Biochemist: An arginine stands out in this site, following two glycines in a loop of our target, a bacterial RidA family protein.

The target sequence is MARRSIDIEGFEHSNPIPAATRVGPLVMSSITPPFNPGGRSVPDTLEEQIDNLFTHVGKMLEAAGASWDHMAKMTFYVTDPVASRNALNGPWERFFPDPQSRPARHNLQVPDTGGKVLISCTFVAYVED

The starting antibody Fv is VH: QITLKESGPTLVKPTQTLTLTCTVSGFSVTSAAVNWIRQPPGKALEWLGVIIANGKKYYNAAFMSRLTITKDNSKNQVVLTMNNMDPVDTATYYCARDEGGDFSLYLAYWGQGTLVTVSS VL: DIQMTQSPSSLSASVGDRVTITCKASQDIDDFVAWYQQKPGKAPKLLIYDANKRATGVPDRFSGSGYGTDFTFTISSLQPEDIATYFCQQEDNFKRTFGQGTKLEIK

The two are predicted to dock like this:
């Protein structure tokens, strides 16, 4: 079977879904929360939550045998689209500094996600060999 | 219909090993987390541990030296093993299933419980 | 471990009264709190999850509130069938801690 489920320590799901999956060159994640490492606590600020997302995605990419250069698309699920777009631009330019080589990005507003969570994400990456 | 039912001995002597089985119906042990909780007579609930869908286990630190939770996917069962039983371990033992979305977990489905008495 | 301090330990009230029970967490747990009702000889029953959401089939008189460390469970108009022990519970990374319980009686 070409499909491989990827789990990373600290981000196991209670439901029977992996943190991410790889199908040949294609890597796709399940929903990634902005939790602090080692638990379910959520930092107060949008900027800290974004930093947590990028940390977790980096671990999923590494576990999948991929890197940030293979990122094709990130989708963000947000409570405040304007604030989230503004807060993401700094990290986005740091992780993807070449303006001619950036992944697709989309923010999607979702209803109340239960408390402190301001932003969560999914990604699609493609690994060429 | 989701159900859980605890089974095993109701009387255990001090120092013996307790083995309880949670038989579930209406879902697969491969698709949800199953917890063990106990309640000494007249006292508070004590969470013992959980086995989640992928087979990973989390234990209450106070019990982890003598506690093992396993599952048998083919029989749709979760098994609690607790070594070196003592009279203070006398309690009603429950298994319970988590429910929740991506970010929340709560114990929505409980078994009826089984009283285990530890005495000579 | 995160500790949940529940108060009062027991409570006596009349039918129709508003009843309030509190839980305090030893650290910030957002809204990851559930409330359970347990009648004598029965398993606990989930009433409230995520601090303020009612489980399916739970009457409107039951409600919850709170965020961070301080949580409140309320019965707006006490009914005779509400005699039970009530527990709060937190969850963090699959591990759970219960409050000590509040025994509710009708006077």
């Amino acid at each position: 079977m070409a499909r491989r489920s990827i789990d990373i320590e600290g981000f196991e799901h209670s439901n029977p879904i992996p943190a991410a999956t790889r199908v040949g060159p294609l890597v796709m994640s399940s929903i990634t929360p902005p939790f602090n490492p080692g638990g379910r606590s959520v930092p107060d600020t949008l900027e800290e939550q974004i930093d947590n997302l990028f940390t977790h995605v980096g671990k999923m990419l590494e576990a999948a045998g991929a890197s940030w250069d293979h990122m094709a698309k990130m989708t963000f699920y947000v409570t405040d689209p304007v604030a989230s777009r503004n807060a993401l631009n700094g990290p986005w330019e740091r992780f993807f500094p070449d303006p001619q080589s950036r992944p697709a990005r989309h923010n999607l507003q979702v209803p109340d996600t239960g408390g402190k969570v301001l932003i969560s994400c999914t990604f699609v990456a493609y690994v060429e060999d | 219909q989701i159900t859980l039912k605890e089974s095993g001995p109701t009387l255990v002597k001090p120092t013996q090993t307790l083995t309880l089985t949670c038989t579930v119906s209406g879902f697969s042990v491969t698709s949800a987390a199953v917890n063990w909780i106990r309640q000494p007579p007249g006292k508070a609930l004590e969470w013992l541990g959980v086995i989640i869908a992928n087979g990973k286990k989390y234990y209450n630190a106070a019990f982890m030296s003598r506690l093992t939770i396993t599952k048998d996917n083919s029989k749709n069962q979760v098994v609690l093993t607790m070594n070196n039983m003592d009279p203070v371990d006398t309690a009603t033992y429950y298994c319970a299933r988590d429910e929740g979305g991506d970010f929340s977990l709560y114990l929505a489905y409980w078994g009826q419980g089984t009283l285990v008495t530890v005495s000579s | 471990d995160i500790q949940m301090t529940q108060s009062p330990s027991s409570l006596s009230a009349s039918v129709g009264d508003r009843v309030t029970i509190t839980c305090k967490a030893s650290q910030d747990i957002d809204d990851f709190v559930a409330w359970y009702q347990q009648k004598p000889g029965k398993a606990p029953k989930l009433l409230i999850y995520d601090a303020n959401k009612r489980a399916t089939g739970v009457p409107d008189r039951f409600s919850g509130s709170g965020y961070g460390t301080d949580f409140t469970f309320t019965i707006s108009s006490l009914q005779p069938e509400d005699i039970a022990t009530y527990f709060c519970q937190q969850e963090d990374n699959f591990k759970r801690t219960f409050g000590q319980g509040t025994k509710l009686e009708i006077k």

Structural biologist: That is target Arg40, numbering sequentially along each chain, as we also do for the antibody. All the structures and binding effects we discuss are computed predictions, not laboratory measurements.

Biochemist: Round one changes heavy-chain phenylalanine 103 to tyrosine and light-chain glutamate 91 to alanine. What happens?

Structural biologist: The pair comes out far ahead in the prediction and becomes the current lead. Tyr103, in CDR-H3, still rests against target Pro33 and Phe35, leaves Ile31 and Val117, and adds packing against Arg40 and a hydrogen bond to His13. Light-chain Ala91 gives up a salt bridge to Arg40. The new hydroxyl may help, but neither substitution can be credited alone.

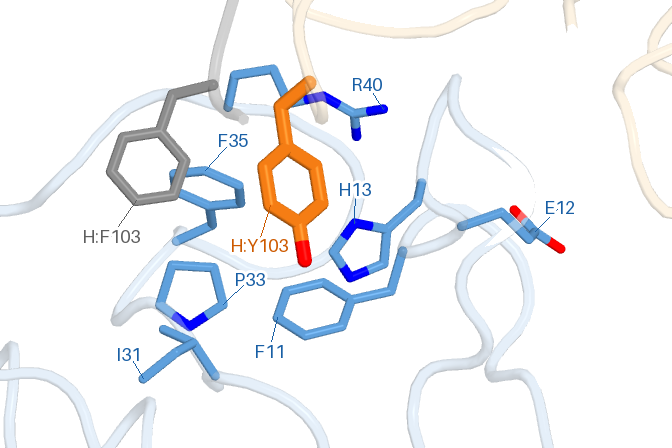
Heavy-chain phenylalanine 103 to tyrosine, old side chain gray and new orange, with target His13, Pro33, Phe35 and Arg40 in blue. In every panel, a dashed line is a polar contact in that particular model; the discussion ignores those that don't recur across predictions.

Biochemist: What about heavy-chain tyrosine 103 to valine and serine 104 to threonine, with light-chain asparagine 93 to tyrosine?

Structural biologist: They are predicted to be strongly deleterious and are dropped. Valine probably cannot span tyrosine's contacts, but the antibody cannot be placed reliably, so its new contacts are unknown.

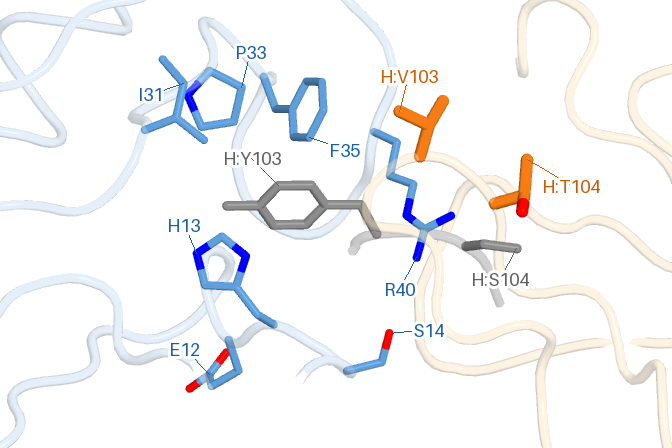
Heavy-chain tyrosine 103 to valine and serine 104 to threonine, with target His13, Ser14 and Phe35.

Biochemist: And heavy-chain asparagine 54 to arginine and leucine 107 to methionine, plus light-chain phenylalanine 32 to tyrosine?

Structural biologist: These are predicted to boost binding, and all three stay. Where Asn54 hydrogen-bonds to target Asp7, the longer, positive arginine forms a salt bridge and lies along Pro16, Ile17 and Pro18. Light-chain Tyr32 keeps its ring against target Arg40 and adds a hydrogen bond to that residue's backbone. Heavy-chain position 107 has no stable contact either way.

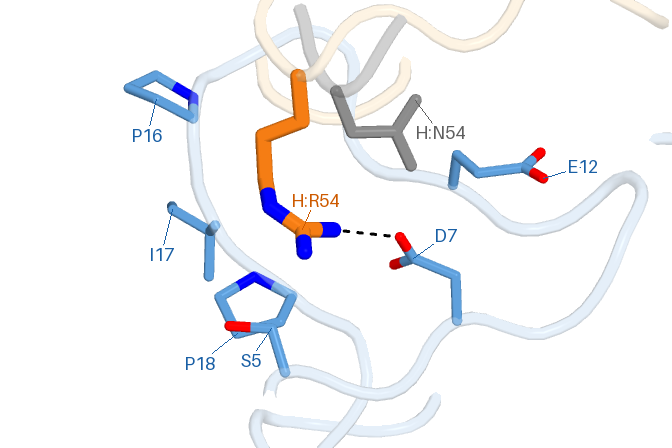
Heavy-chain asparagine 54 to arginine, with target Asp7, Pro16, Ile17 and Pro18.

Biochemist: How does heavy-chain leucine 105 to arginine fare?

Structural biologist: It comes out behind in the prediction, so leucine remains. Leucine sits against target Arg40, whereas arginine only grazes Gly10, Glu12, Ser14 and Arg40. Lost packing and neighboring positive charges are plausible causes.

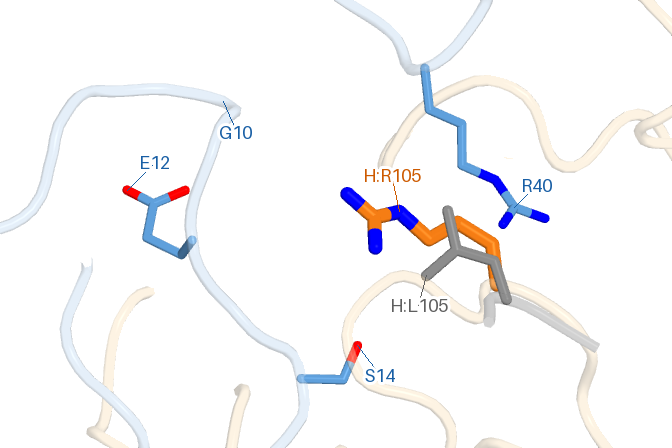
Heavy-chain leucine 105 to arginine, with target Gly10, Glu12, Ser14 and Arg40.

Biochemist: And heavy-chain isoleucine 52 to leucine?

Structural biologist: That is predicted to be beneficial and joins the current lead. Both isomers lean on target Glu12, so the contacts don't explain the gain.

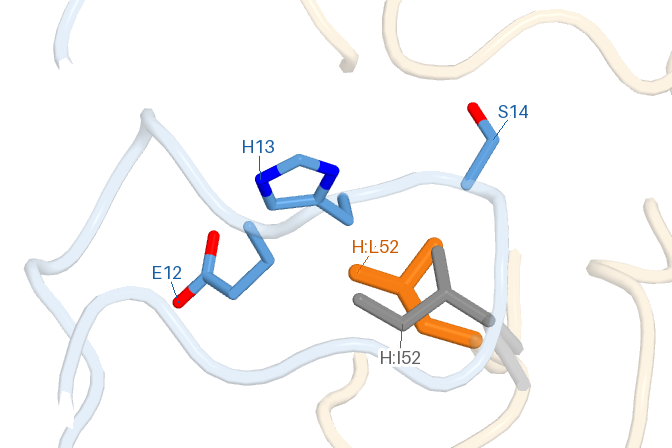
Heavy-chain isoleucine 52 to leucine, with target Glu12, His13 and Ser14.

Biochemist: Round six pairs heavy-chain tyrosine 103 to isoleucine with light-chain asparagine 93 to valine. The result?

Structural biologist: It is predicted to diminish binding sharply, and neither is kept. Ile103 merely brushes target Phe35 and Arg40, losing tyrosine's hydrogen bonds and packing, and heavy-chain Tyr58 loses contacts with target Glu9, Gly10 and Glu12. Light-chain position 93 stays peripheral, which makes 103 the likelier cause.

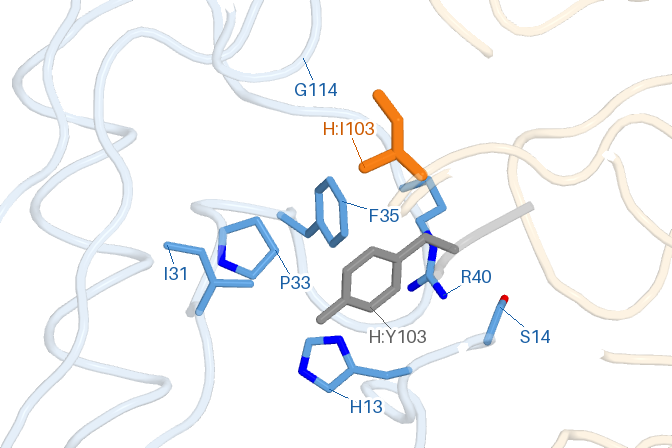
Heavy-chain tyrosine 103 to isoleucine, with target His13, Pro33, Phe35 and Arg40.

Biochemist: What does light-chain asparagine 93 to threonine do?

Structural biologist: It is predicted to be neutral, and the current lead stands. Either small polar side chain just skims target Gly38 and Gly39.

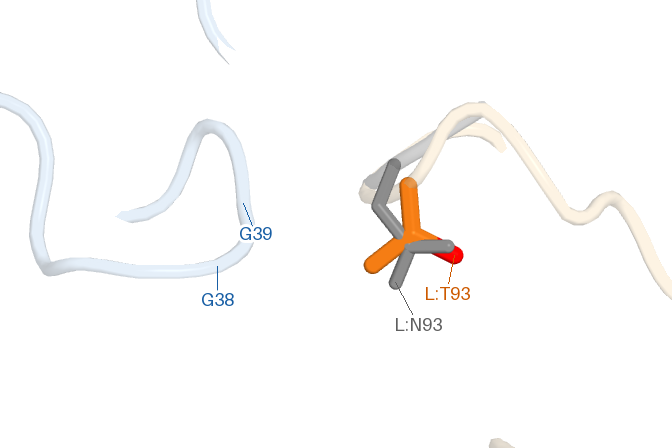
Light-chain asparagine 93 to threonine, with target Gly38 and Gly39.

Biochemist: How about heavy-chain threonine 30 to serine and arginine 54 to lysine?

Structural biologist: They come out far behind in the prediction and are discarded. Lys54 preserves the salt bridge to target Asp7 and gains a hydrogen bond to Ile17's backbone, but loses Pro18. Heavy-chain Tyr58 and Gly101 also lose hydrogen bonds, while position 30 hardly reaches target Pro16 either way. Charge alone may be insufficient at 54, though serine could share the blame.

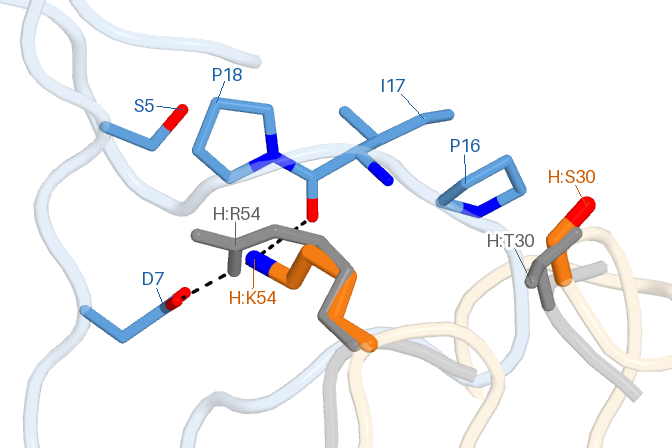
Heavy-chain arginine 54 to lysine and threonine 30 to serine, with target Asp7, Pro16, Ile17 and Pro18.

Biochemist: And heavy-chain tyrosine 106 to glutamate, with light-chain asparagine 93 to threonine and phenylalanine 94 to asparagine?

Structural biologist: The set comes out about level in the prediction and isn't adopted. Heavy-chain 106 has no lasting contact, and light-chain 93 remains marginal. Asn94 loses phenylalanine's packing against target Gly10 and Glu12, while heavy-chain Tyr103 trades its His13 hydrogen bond for contact with Glu12, perhaps partly compensating.

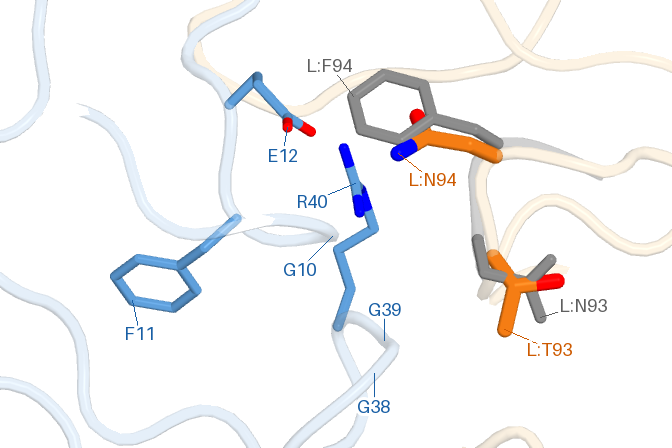
Light-chain phenylalanine 94 to asparagine and asparagine 93 to threonine, with target Gly10, Glu12 and Gly39.

Biochemist: What follows from heavy-chain aspartate 102 to leucine and tyrosine 103 to methionine?

Structural biologist: Together they are predicted to be deleterious, so both are set aside. Asp102 touches target His13 and hydrogen-bonds with Ser14 and Asn15, whereas leucine finds no steady partner. Of tyrosine's contacts, Met103 retains only target Phe35. Nonpolar side chains seem poorly matched to this polar loop.

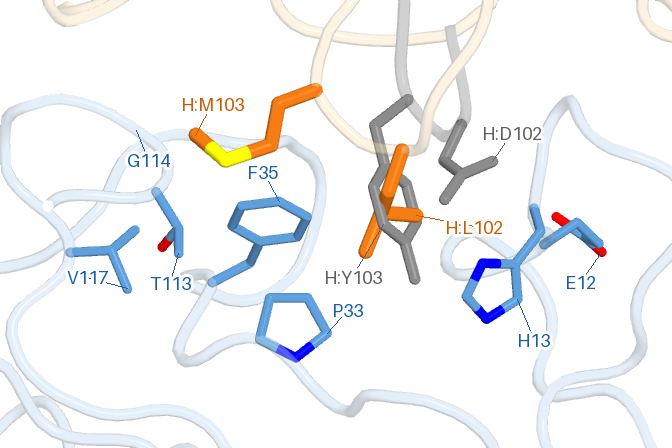
Heavy-chain tyrosine 103 to methionine and aspartate 102 to leucine, with target His13, Pro33 and Phe35.

Biochemist: Round eleven changes heavy-chain alanine 32 to isoleucine and tyrosine 103 to arginine. How does it compare?

Structural biologist: It comes out ahead in the prediction and becomes the current lead. Arg103 maintains packing against target His13, Pro33 and Phe35, and replaces the His13 hydrogen bond with bonds to the backbone of Phe11 and Glu12. Backbone carbonyls are natural partners for its guanidinium group. Heavy-chain Asp102 gains a bond to His13, although Gly100 and Gly101 of the same CDR lose their hydrogen bonds to the target. Ile32 loses alanine's faint contact with target Ser14.

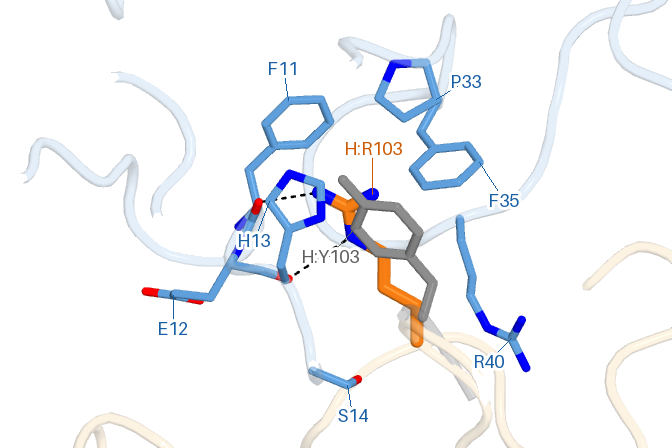
Heavy-chain tyrosine 103 to arginine, with target Phe11, Glu12, His13, Pro33 and Phe35.

Biochemist: And heavy-chain glycine 101 to tyrosine with light-chain tyrosine 32 to valine?

Structural biologist: They are predicted to diminish binding greatly and are rejected. Val32 touches target Ser41 but abandons Arg40 and Lys116, and light-chain Ala91 and Asp92 lose their hydrogen bonds to Arg40. Heavy-chain 101 shifts from grazing target Ser14 to grazing Asn15. A loosened hold on Arg40 may be responsible, but replacing a flexible glycine could also strain CDR-H3.

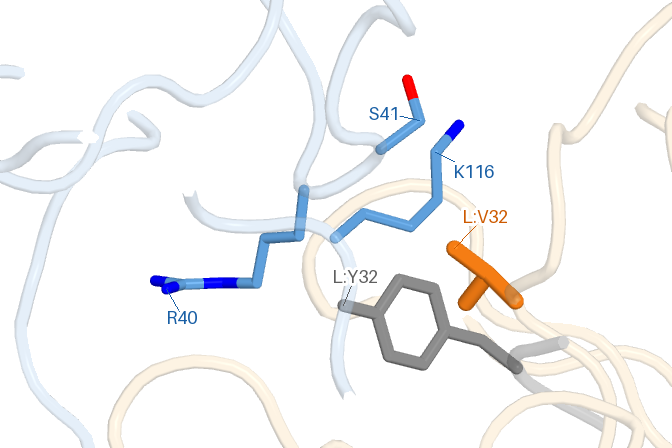
Light-chain tyrosine 32 to valine, with target Arg40, Ser41 and Lys116.

Biochemist: What about light-chain asparagine 93 to threonine on this lead?

Structural biologist: Here it comes out behind in the prediction, so asparagine stays. Both still skim target Gly38 and Gly39, and light-chain Phe94 gains contact with Gly10. That doesn't explain the difference from round seven.

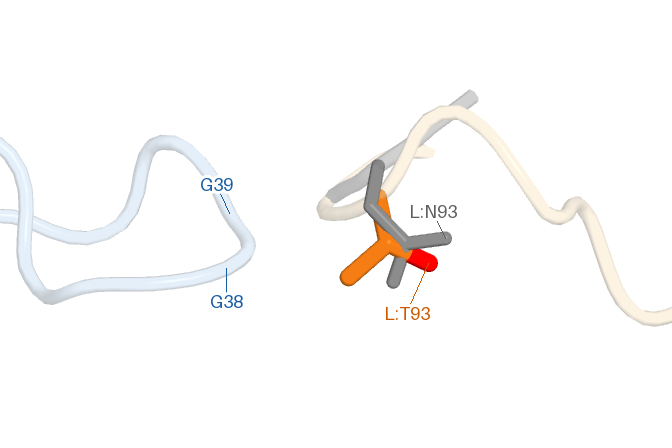
Light-chain asparagine 93 to threonine, beside target Gly38 and Gly39.

Biochemist: And heavy-chain arginine 103 to tyrosine?

Structural biologist: The reversal is predicted to be deleterious, so arginine stays. Tyrosine recovers its hydrogen bond to target His13 but lacks those to the Phe11 and Glu12 backbone, and heavy-chain Asp102 loses bonds to His13 and Ser14, though others form nearby. With heavy-chain Ile32 unchanged, this round isolates arginine's predicted advantage.

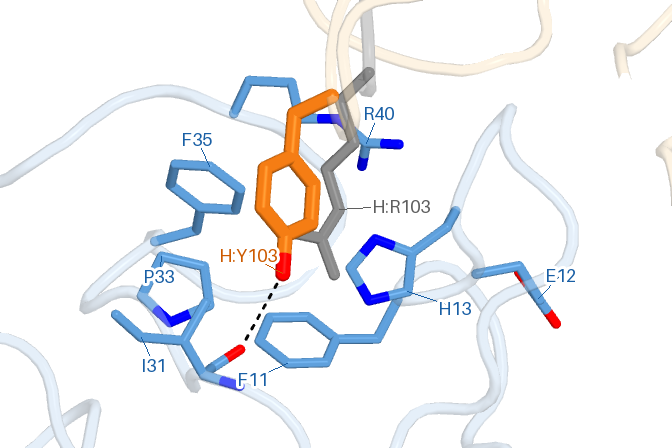
Heavy-chain arginine 103 to tyrosine, with target Phe11, Glu12, His13 and Phe35.

Biochemist: Which design is best overall?

Structural biologist: The one from round eleven, far ahead of the start in the prediction and with a confidently modelled interface. It carries heavy-chain Ile32, Leu52, Arg54, Arg103 and Met107, and light-chain Tyr32 and Ala91.

Its sequence is VH: QITLKESGPTLVKPTQTLTLTCTVSGFSVTSIAVNWIRQPPGKALEWLGVILARGKKYYNAAFMSRLTITKDNSKNQVVLTMNNMDPVDTATYYCARDEGGDRSLYMAYWGQGTLVTVSS VL: DIQMTQSPSSLSASVGDRVTITCKASQDIDDYVAWYQQKPGKAPKLLIYDANKRATGVPDRFSGSGYGTDFTFTISSLQPEDIATYFCQQADNFKRTFGQGTKLEIK

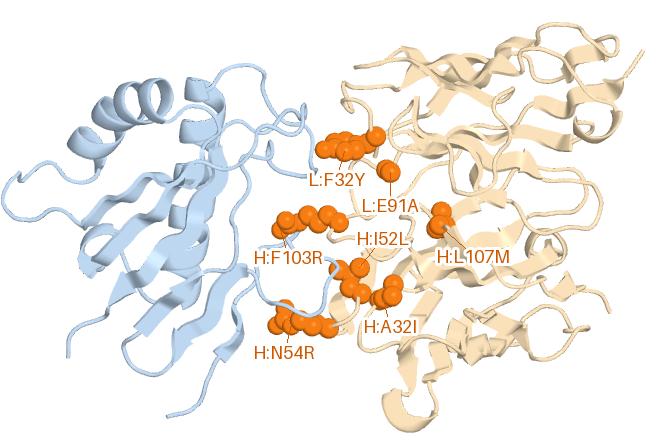
The whole final complex, target pale blue and antibody pale orange, with side chains that differ from the start as orange spheres.

Biochemist: So what does this target want from a binder?

Structural biologist: The predictions favor side chains that both pack and hydrogen-bond. Heavy-chain 103 should cover target His13, Pro33 and Phe35 and end in a hydrogen-bond donor, with arginine ahead of tyrosine. The favored heavy chain also has Arg54 spanning target Asp7 through to the Pro16–Pro18 stretch, Leu52 and Tyr58 against Glu12, Lys56 paired with Glu9, and polar Asp102 beside His13 and Asn15.

On the light chain, they favor Tyr32 and the backbone of positions 91 and 92 around target Arg40, with acidic Asp30 and Asp31 meeting target Lys116. They argue against arginine at heavy-chain 105 and show no gain from changing light-chain 93. Aliphatic residues at heavy-chain 102 or 103, lysine at heavy-chain 54 and valine at light-chain 32 also look worth avoiding, although each appears only alongside other substitutions.